# Fitting a helical minibinder to ribosomal protein eL31

This site on the large ribosomal subunit protein eL31 of *Chlamydomonas reinhardtii* mixes lysines and arginines with nonpolar side chains and a few acidic ones. A binder has to cover the greasy groups without stranding the neighboring charges away from water or a partner.

Target sequence: MAKDKSRSKEQVTREYTIHLSKRLHKTSFKKCAPKAVKEIRKFASKVMGTSDVRLDVKLNKAVWSKGIKNVPTRLRIVISRRRNDDEDAKEEMYSFVTVAEDQSTKGKGTVVVQDA

Starting binder, 88 residues: SDEDEFMEAIKELIKVALYADDEKEAAELVIMMMKQYIKADGPEDPKKMFEKLKKRVIEILKEIGKKKGGNPKFQKVKAELLALGAAS

Folding the sequences together gives this model.
Amino acid sequence: MAKDKSRSKEQVTREYTIHLSKRLHKTSFKKCAPKAVKEIRKFASKVMGTSDVRLDVKLNKAVWSKGIKNVPTRLRIVISRRRNDDEDAKEEMYSFVTVAEDQSTKGKGTVVVQDA
Amino acid sequence: SDEDEFMEAIKELIKVALYADDEKEAAELVIMMMKQYIKADGPEDPKKMFEKLKKRVIEILKEIGKKKGGNPKFQKVKAELLALGAAS
Repeated sequence: MAKDKSRSKEQVTREYTIHLSKRLHKTSFKKCAPKAVKEIRKFASKVMGTSDVRLDVKLNKAVWSKGIKNVPTRLRIVISRRRNDDEDAKEEMYSFVTVAEDQSTKGKGTVVVQDA
Repeated sequence: SDEDEFMEAIKELIKVALYADDEKEAAELVIMMMKQYIKADGPEDPKKMFEKLKKRVIEILKEIGKKKGGNPKFQKVKAELLALGAAS
């Protein structure tokens, strides 16, 4: 299909390590999980350039599952920028964030997950 | 405030649940998050705080419903949340 591709609007999927402990420094123990979710959203928005960020239920579960005080110190996440086909969309693209299946961080930085 | 930040996390989860495979799982997570927040906040009357947070969730559902009310997944998420909230 012939179409004009936006230079900044290509779909991409990347895997990141987010260091939540640094972002939650001096945060009240009883409020850490809500703050962590907000920080993940901010991180995804920054790296993908979208204001519409959708955090997967599985990611939320990973953040909250050990209790509001026991947020993981770091988390491997997968962020995908996808076309927004919703009729009431304000933006052309949105970011979808989920938890990576392999949580190992050794020797890893940003990894581009190739689209099929 | 801390409660406002928590309610923003709830709102964002509900929005994502519209794209989830399992609406019940998403609703159960919302209830779990509310219970965890209340336990950490340590109010004198946890049941009263749960009812307060339920009212705020209902407000969020009304807000989202203005645009997504016709979406079958929204109606299913809403139904699961209301059922779980009533059981708690």

The binder meets the site mainly through helices 1 and 2. All structures and outcomes here are computed rather than measured, with each swap judged by how a predicted complex fares. Every trial starts from the working design, the best variant so far, and is compared with it. Target residues are always labeled as such; all others belong to the binder.

## Helix 2 and the edges of the site

Trial 1 makes M32→I, and computed binding holds steady. On helix 2, M32 lies against target W64, whereas the shorter, branched isoleucine finds no lasting partner. That contact appears dispensable, though the working design keeps methionine.

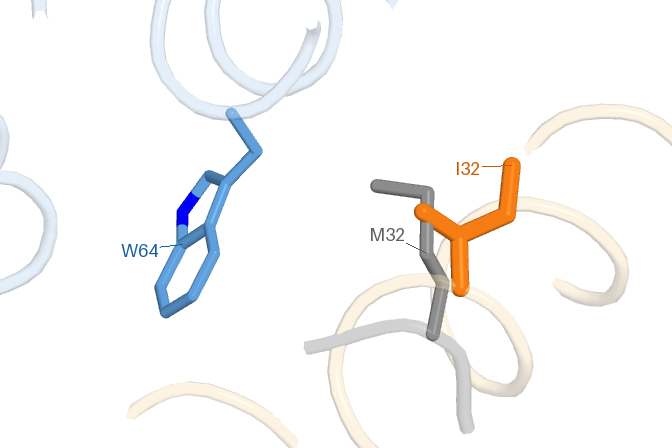
M32→I beside target W64, with the old side chain gray, the new one orange and target residues blue. In every panel, a dashed line is a polar contact in that particular model; only those that persist from model to model count as bonds in the text.

Trial 2 tries D41→Q, with a neutral predicted effect. Aspartate at this helix 2 position only grazes target K30, and the longer, uncharged glutamine does the same. Extra reach without a charge seems to offer little, and the swap is dropped.

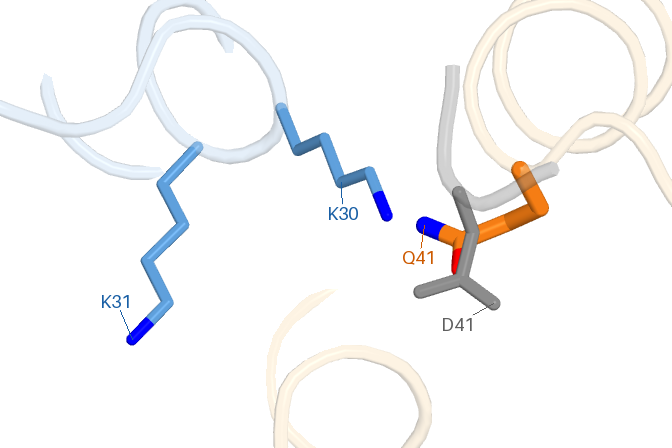
D41→Q with target K30 and K31.

In trial 3, Q36→T + D41→Y, computed binding goes down. Q36 on helix 2 hydrogen-bonds to the backbone of target W64 and I68 and rests against target W64 and G67. Threonine keeps only the contact with target G67, while Y41 merely brushes target K30. The lost hydrogen bonds are a plausible cause, but this trial cannot separate the swaps. Neither is kept.

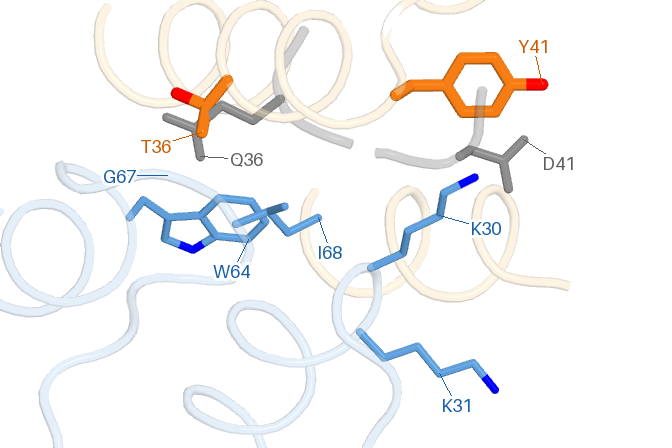
Q36→T + D41→Y with target K30, K31, W64, G67 and I68.

Trial 4, A17→V, leaves computed binding about level. Neither side chain makes a stable target contact from this spot on helix 1. Nearby V16 picks up target F96 while E25 loses its salt bridge to target K61, changes that may offset each other. Alanine stays.

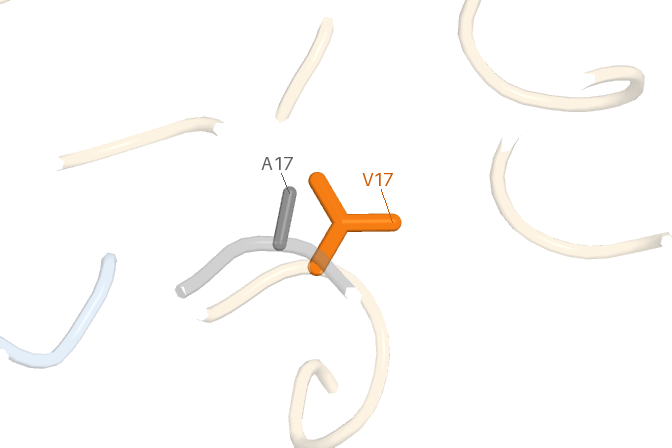
A17→V, with no target residue close enough to draw.

Trial 5 makes D2→G, and the predicted effect is negligible. Near the start of helix 1, D2 leans on target K31, which glycine, lacking a side chain, hardly reaches. The contact seems to contribute little here, and the working design is unchanged.

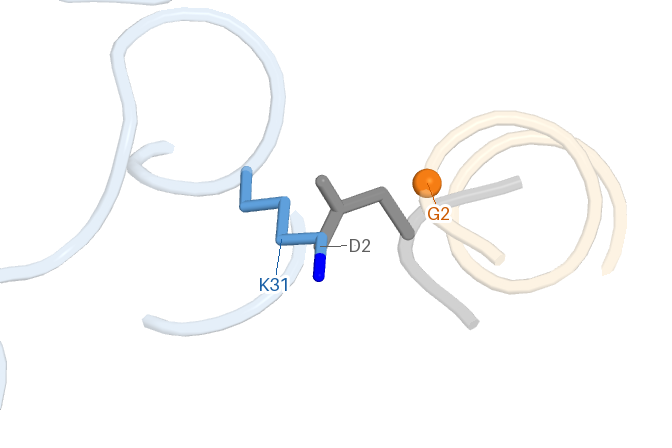
D2→G beside target K31.

With D41→E in trial 6, computed binding goes up. Where aspartate skimmed target K30, glutamate lies along target K31 and forms a salt bridge with it. Since glutamine made no difference, the position probably needs length and negative charge together. Salt bridges also appear from E5 to target K35 and from K67 to target D88. E41 joins the working design.

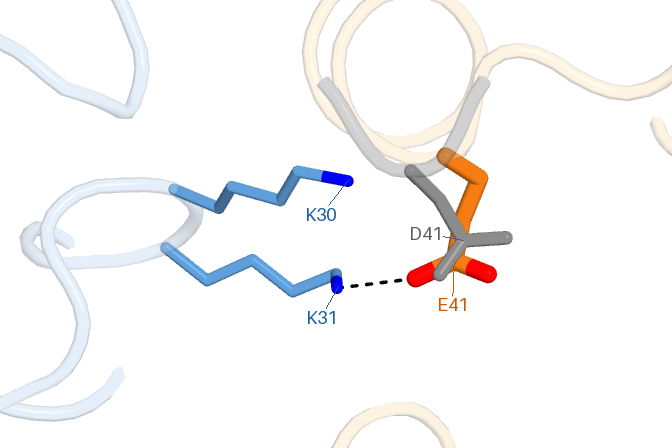
D41→E with target K30 and K31.

## The acidic loop, the tryptophan patch and the periphery

Trial 7 tries K67→H, and computed binding barely moves. Lysine on helix 3 forms a salt bridge with target D88, while the shorter, mostly neutral histidine makes only glancing contact. Exposed ion pairs compete with water, which may explain why this one is expendable. Lysine remains.

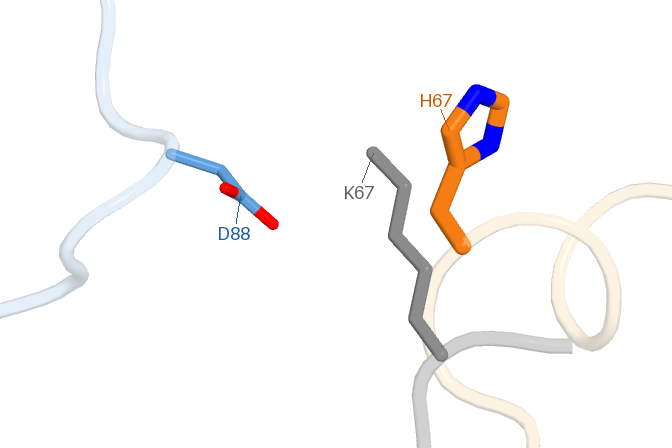
K67→H beside target D88.

For trial 8, Y37→F, the predicted effect is neutral. Tyrosine on helix 2 touches target K31 and I68; phenylalanine, the same ring without the hydroxyl, retains only the latter. The hydroxyl therefore looks unnecessary, but its removal brings no advantage and is not adopted.

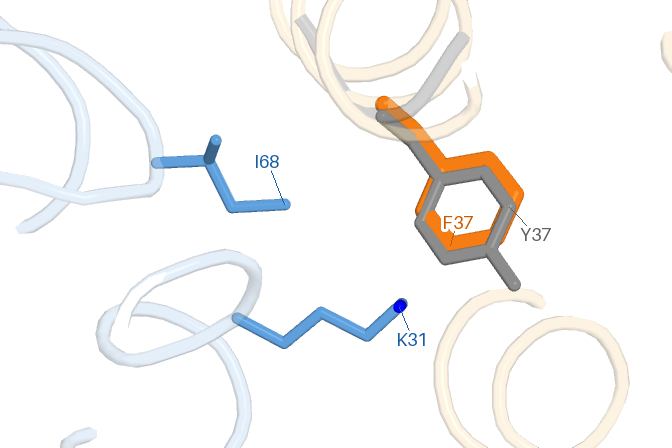
Y37→F with target K31 and I68.

Trial 9, K67→R, leaves computed binding much as it was. Arginine preserves the positive charge yet gives up the bridge to target D88 and only skims target E87. Meanwhile, K68 pairs with target D86. As with histidine, the result suggests that this acidic loop needs no particular pairing from position 67, which stays lysine.

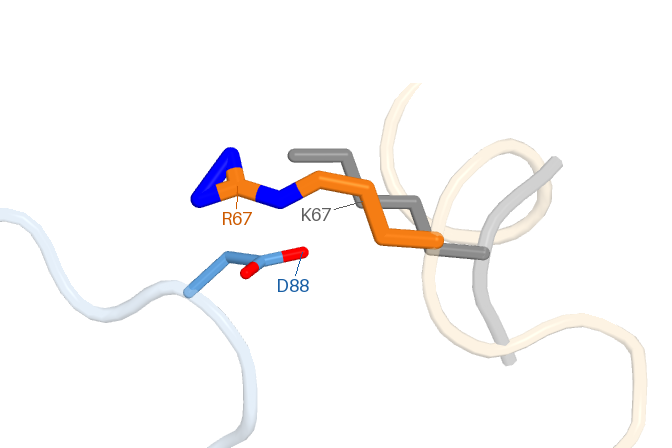
K67→R beside target D88.

Trial 10 makes M33→H, and computed binding drops sharply. M33 on helix 2 sits against target W64. Histidine still touches that ring and even adds a hydrogen bond to target N60, but salt bridges from D2 to target K31 and from E5 to target K35 disappear. A rigid, polar ring may fit poorly where flexible, nonpolar methionine lay, at a cost that a hydrogen bond cannot repay. M33 is retained.

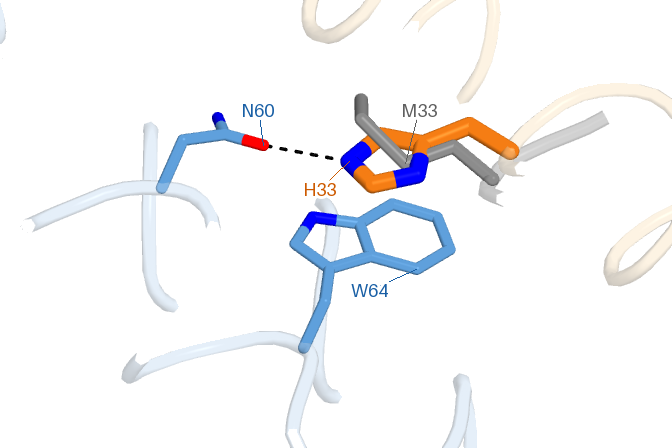
M33→H with target N60 and W64.

In trial 11, G85→L has no appreciable predicted effect. Neither residue holds a target contact from helix 4, so the added nonpolar bulk presumably has nothing on the target to cover. The swap is set aside.

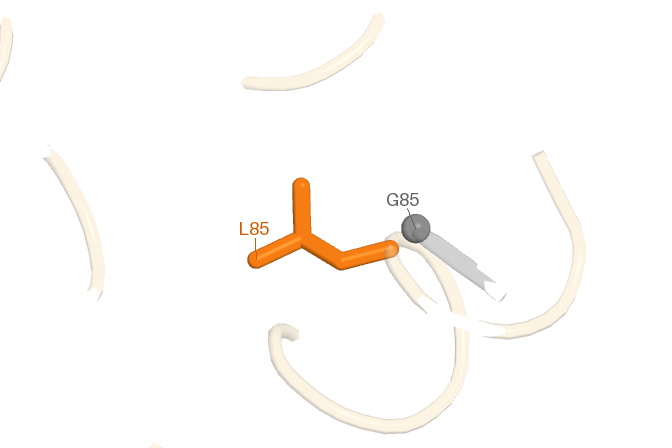
G85→L, with no target residue within drawing range.

## Around target V57 and along the two helices

Trial 12 tries A20→T, and the predicted effect is positive. In the loop after helix 1, alanine scarcely meets target V57, whereas threonine settles against target F96. Its larger side chain may fill space beside that ring. D22 also comes against target V57, close to the like charge of target D56, and E25 loses its bridge to target K61. T20 is carried forward.

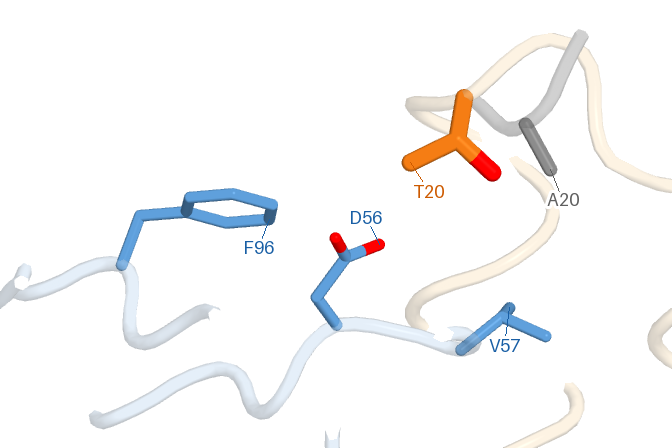
A20→T with target D56, V57 and F96.

With L13→Y in trial 13, computed binding falls steeply. Leucine on helix 1 nestles against target V57 and N60. With tyrosine, the binder cannot be placed reliably, so there are no new contacts to interpret. A large ring with a polar tip may simply not fit, and leucine stays.

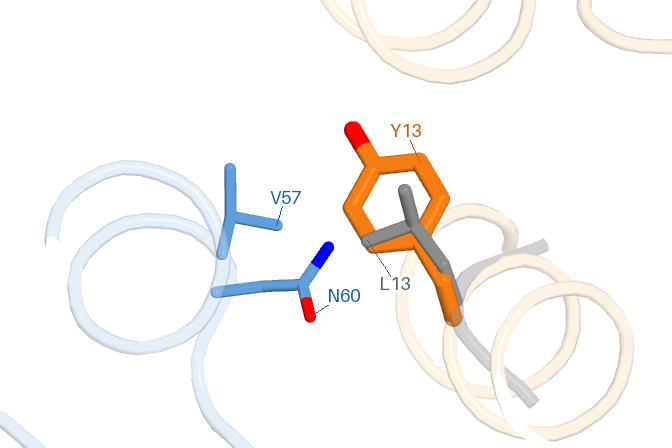
L13→Y with target V57 and N60.

Trial 14 combines A17→V + D22→E, and the predicted effect is negative. Valine loses alanine's faint touch on target V57. In the loop, E22 remains against target V57 and near target D56, and adds a salt bridge to target K58. However, T20 leaves target F96, and E5 loses packing against target P34 and K38. These losses may outweigh the new bridge, and the pair is discarded.

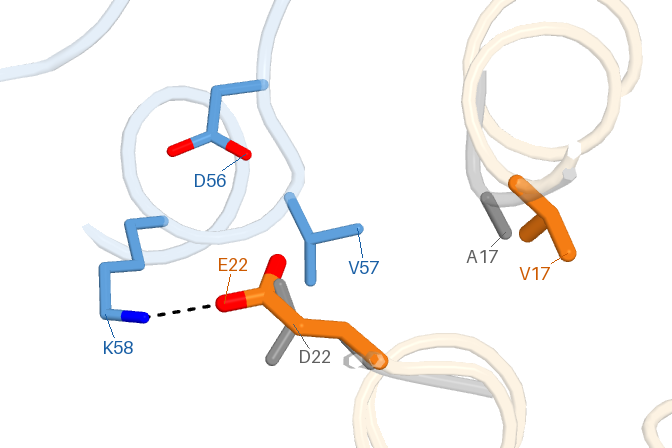
A17→V + D22→E with target D56, V57 and K58.

In trial 15, Q36→A sends computed binding down. Alanine has no amide to bond with the backbone of target W64 and I68, and it retains just a slight contact with the latter. This single swap supports the suspicion from trial 3 that glutamine's reach and hydrogen bonds matter. Q36 is kept.

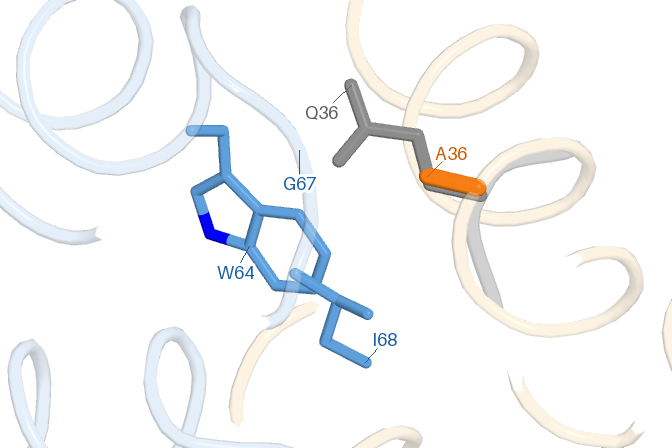
Q36→A with target W64, G67 and I68.

Trial 16 makes D22→E alone, with a strongly negative predicted effect. Aspartate lay against target V57, near target D56, but the glutamate variant yields no trustworthy placement. The contacts do not explain this, particularly as the same glutamate reached target K58 in trial 14. The working design is unchanged.

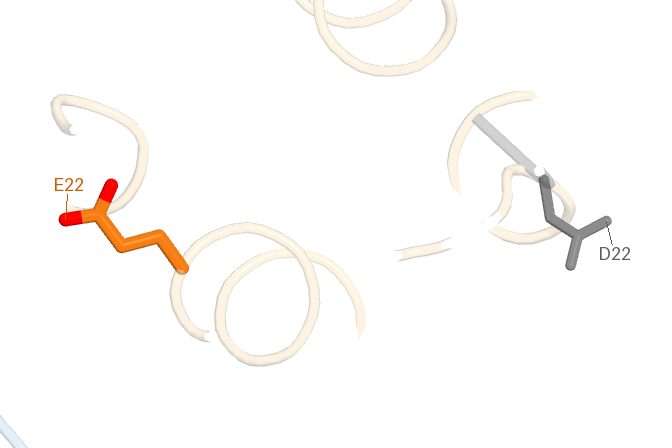
D22→E with the old binder laid onto the new pose and no target residue close enough to draw.

Trial 17 pairs D22→E + M32→R, and computed binding goes up. E22 keeps aspartate's neighbors, target D56 and V57, and adds both packing and a salt bridge with target K58. R32 gives up methionine's contact with target W64 and only brushes target K61, while T20 loses target F96.

Because E22 alone fares so poorly, arginine evidently changes how it is tolerated, although the contacts do not show how. Arginine is not tested by itself, so the gain belongs to the pair, and both swaps enter the working design.

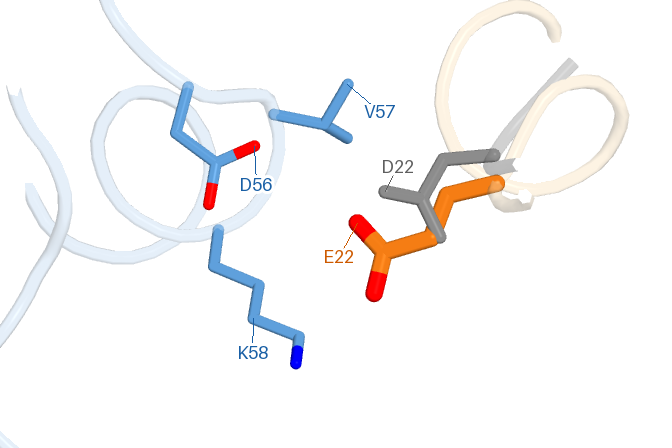
D22→E in trial 17, with target D56, V57 and K58.

For trial 18, V16→M + Q36→Y, the predicted effect is large and negative. V16 on helix 1 contacts target R54, L55, D56 and F96; methionine keeps only target R54 and L55. Y36 still lies against target W64 and G67 but lacks glutamine's backbone hydrogen bonds. That loss matches the other replacements of Q36, though either swap could drive the decline. Neither is adopted.

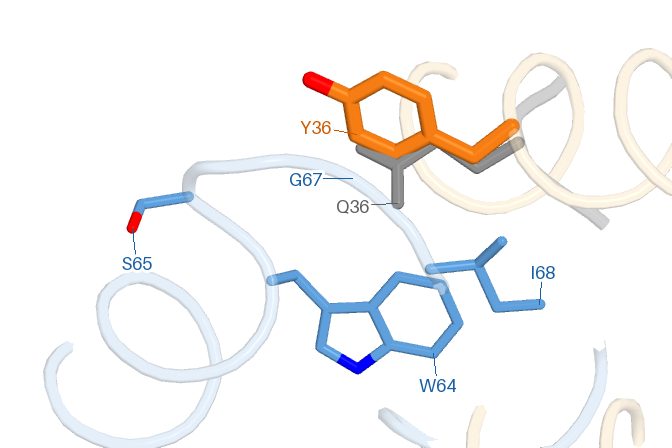
Q36→Y with target W64, S65, G67 and I68.

Trial 19 makes E12→D, and computed binding is essentially unchanged. On helix 1, glutamate rests against target R41, while the shorter aspartate forms a salt bridge with it. Elsewhere, T20 regains target F96 and K67 loses its bridge to target D88. Either acid seems to serve, and E12 stays.

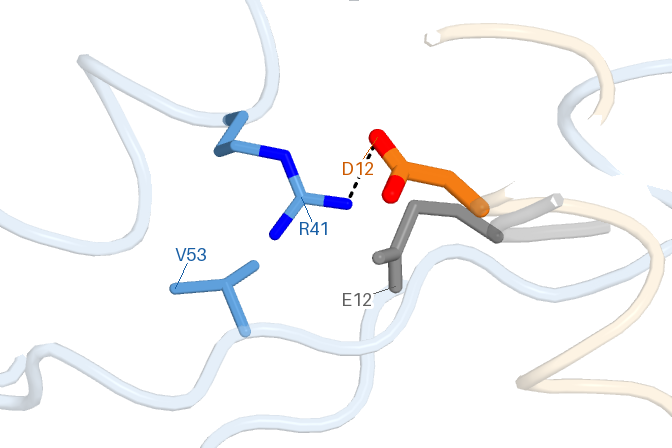
E12→D with target R41 and V53.

## The whole interface

The best design overall carries A20→T + D22→E + M32→R + D41→E. Its computed binding is far above that of the start, and its interface is predicted with confidence.

Final sequence: SDEDEFMEAIKELIKVALYTDEEKEAAELVIRMMKQYIKAEGPEDPKKMFEKLKKRVIEILKEIGKKKGGNPKFQKVKAELLALGAAS

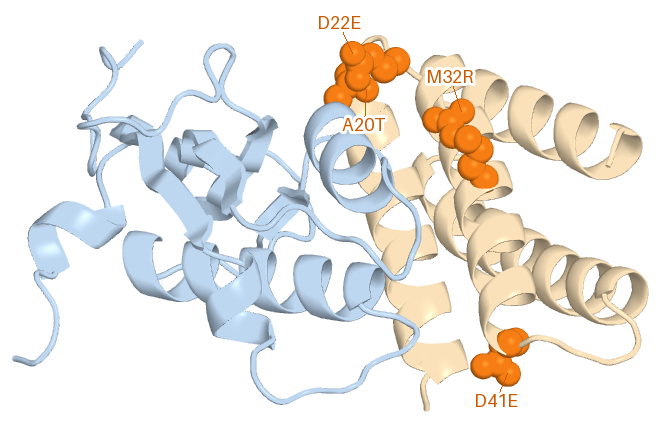
The final complex, with the target pale blue, the binder pale orange and side chains that differ from the start as orange spheres.

The predictions favor a nonpolar center with closely fitting side chains: leucine at 13 against target V57 and N60, and methionine at 33 against target W64. F6, A26 and L29 extend this surface but are untested, and V16 is changed only in a pair. Beside this center, the preferred residue at 36 is glutamine, whose amide reaches the target backbone.

At the rim, the predictions favor an acid long enough to reach target K31 from position 41. Threonine is preferred to alanine at 20, although its contact with target F96 comes and goes. Glutamate at 22, facing target K58, is favored only together with arginine at 32. Positions 2, 12, 37, 67 and 85 tolerate the swaps tried.

The changes to avoid, by these predictions, are tyrosine at 13, histidine at 33, loss of the hydrogen bonds at 36, and glutamate at 22 without R32. A new hydrogen bond or salt bridge does not by itself raise computed binding, so each needs weighing against the contacts lost with it.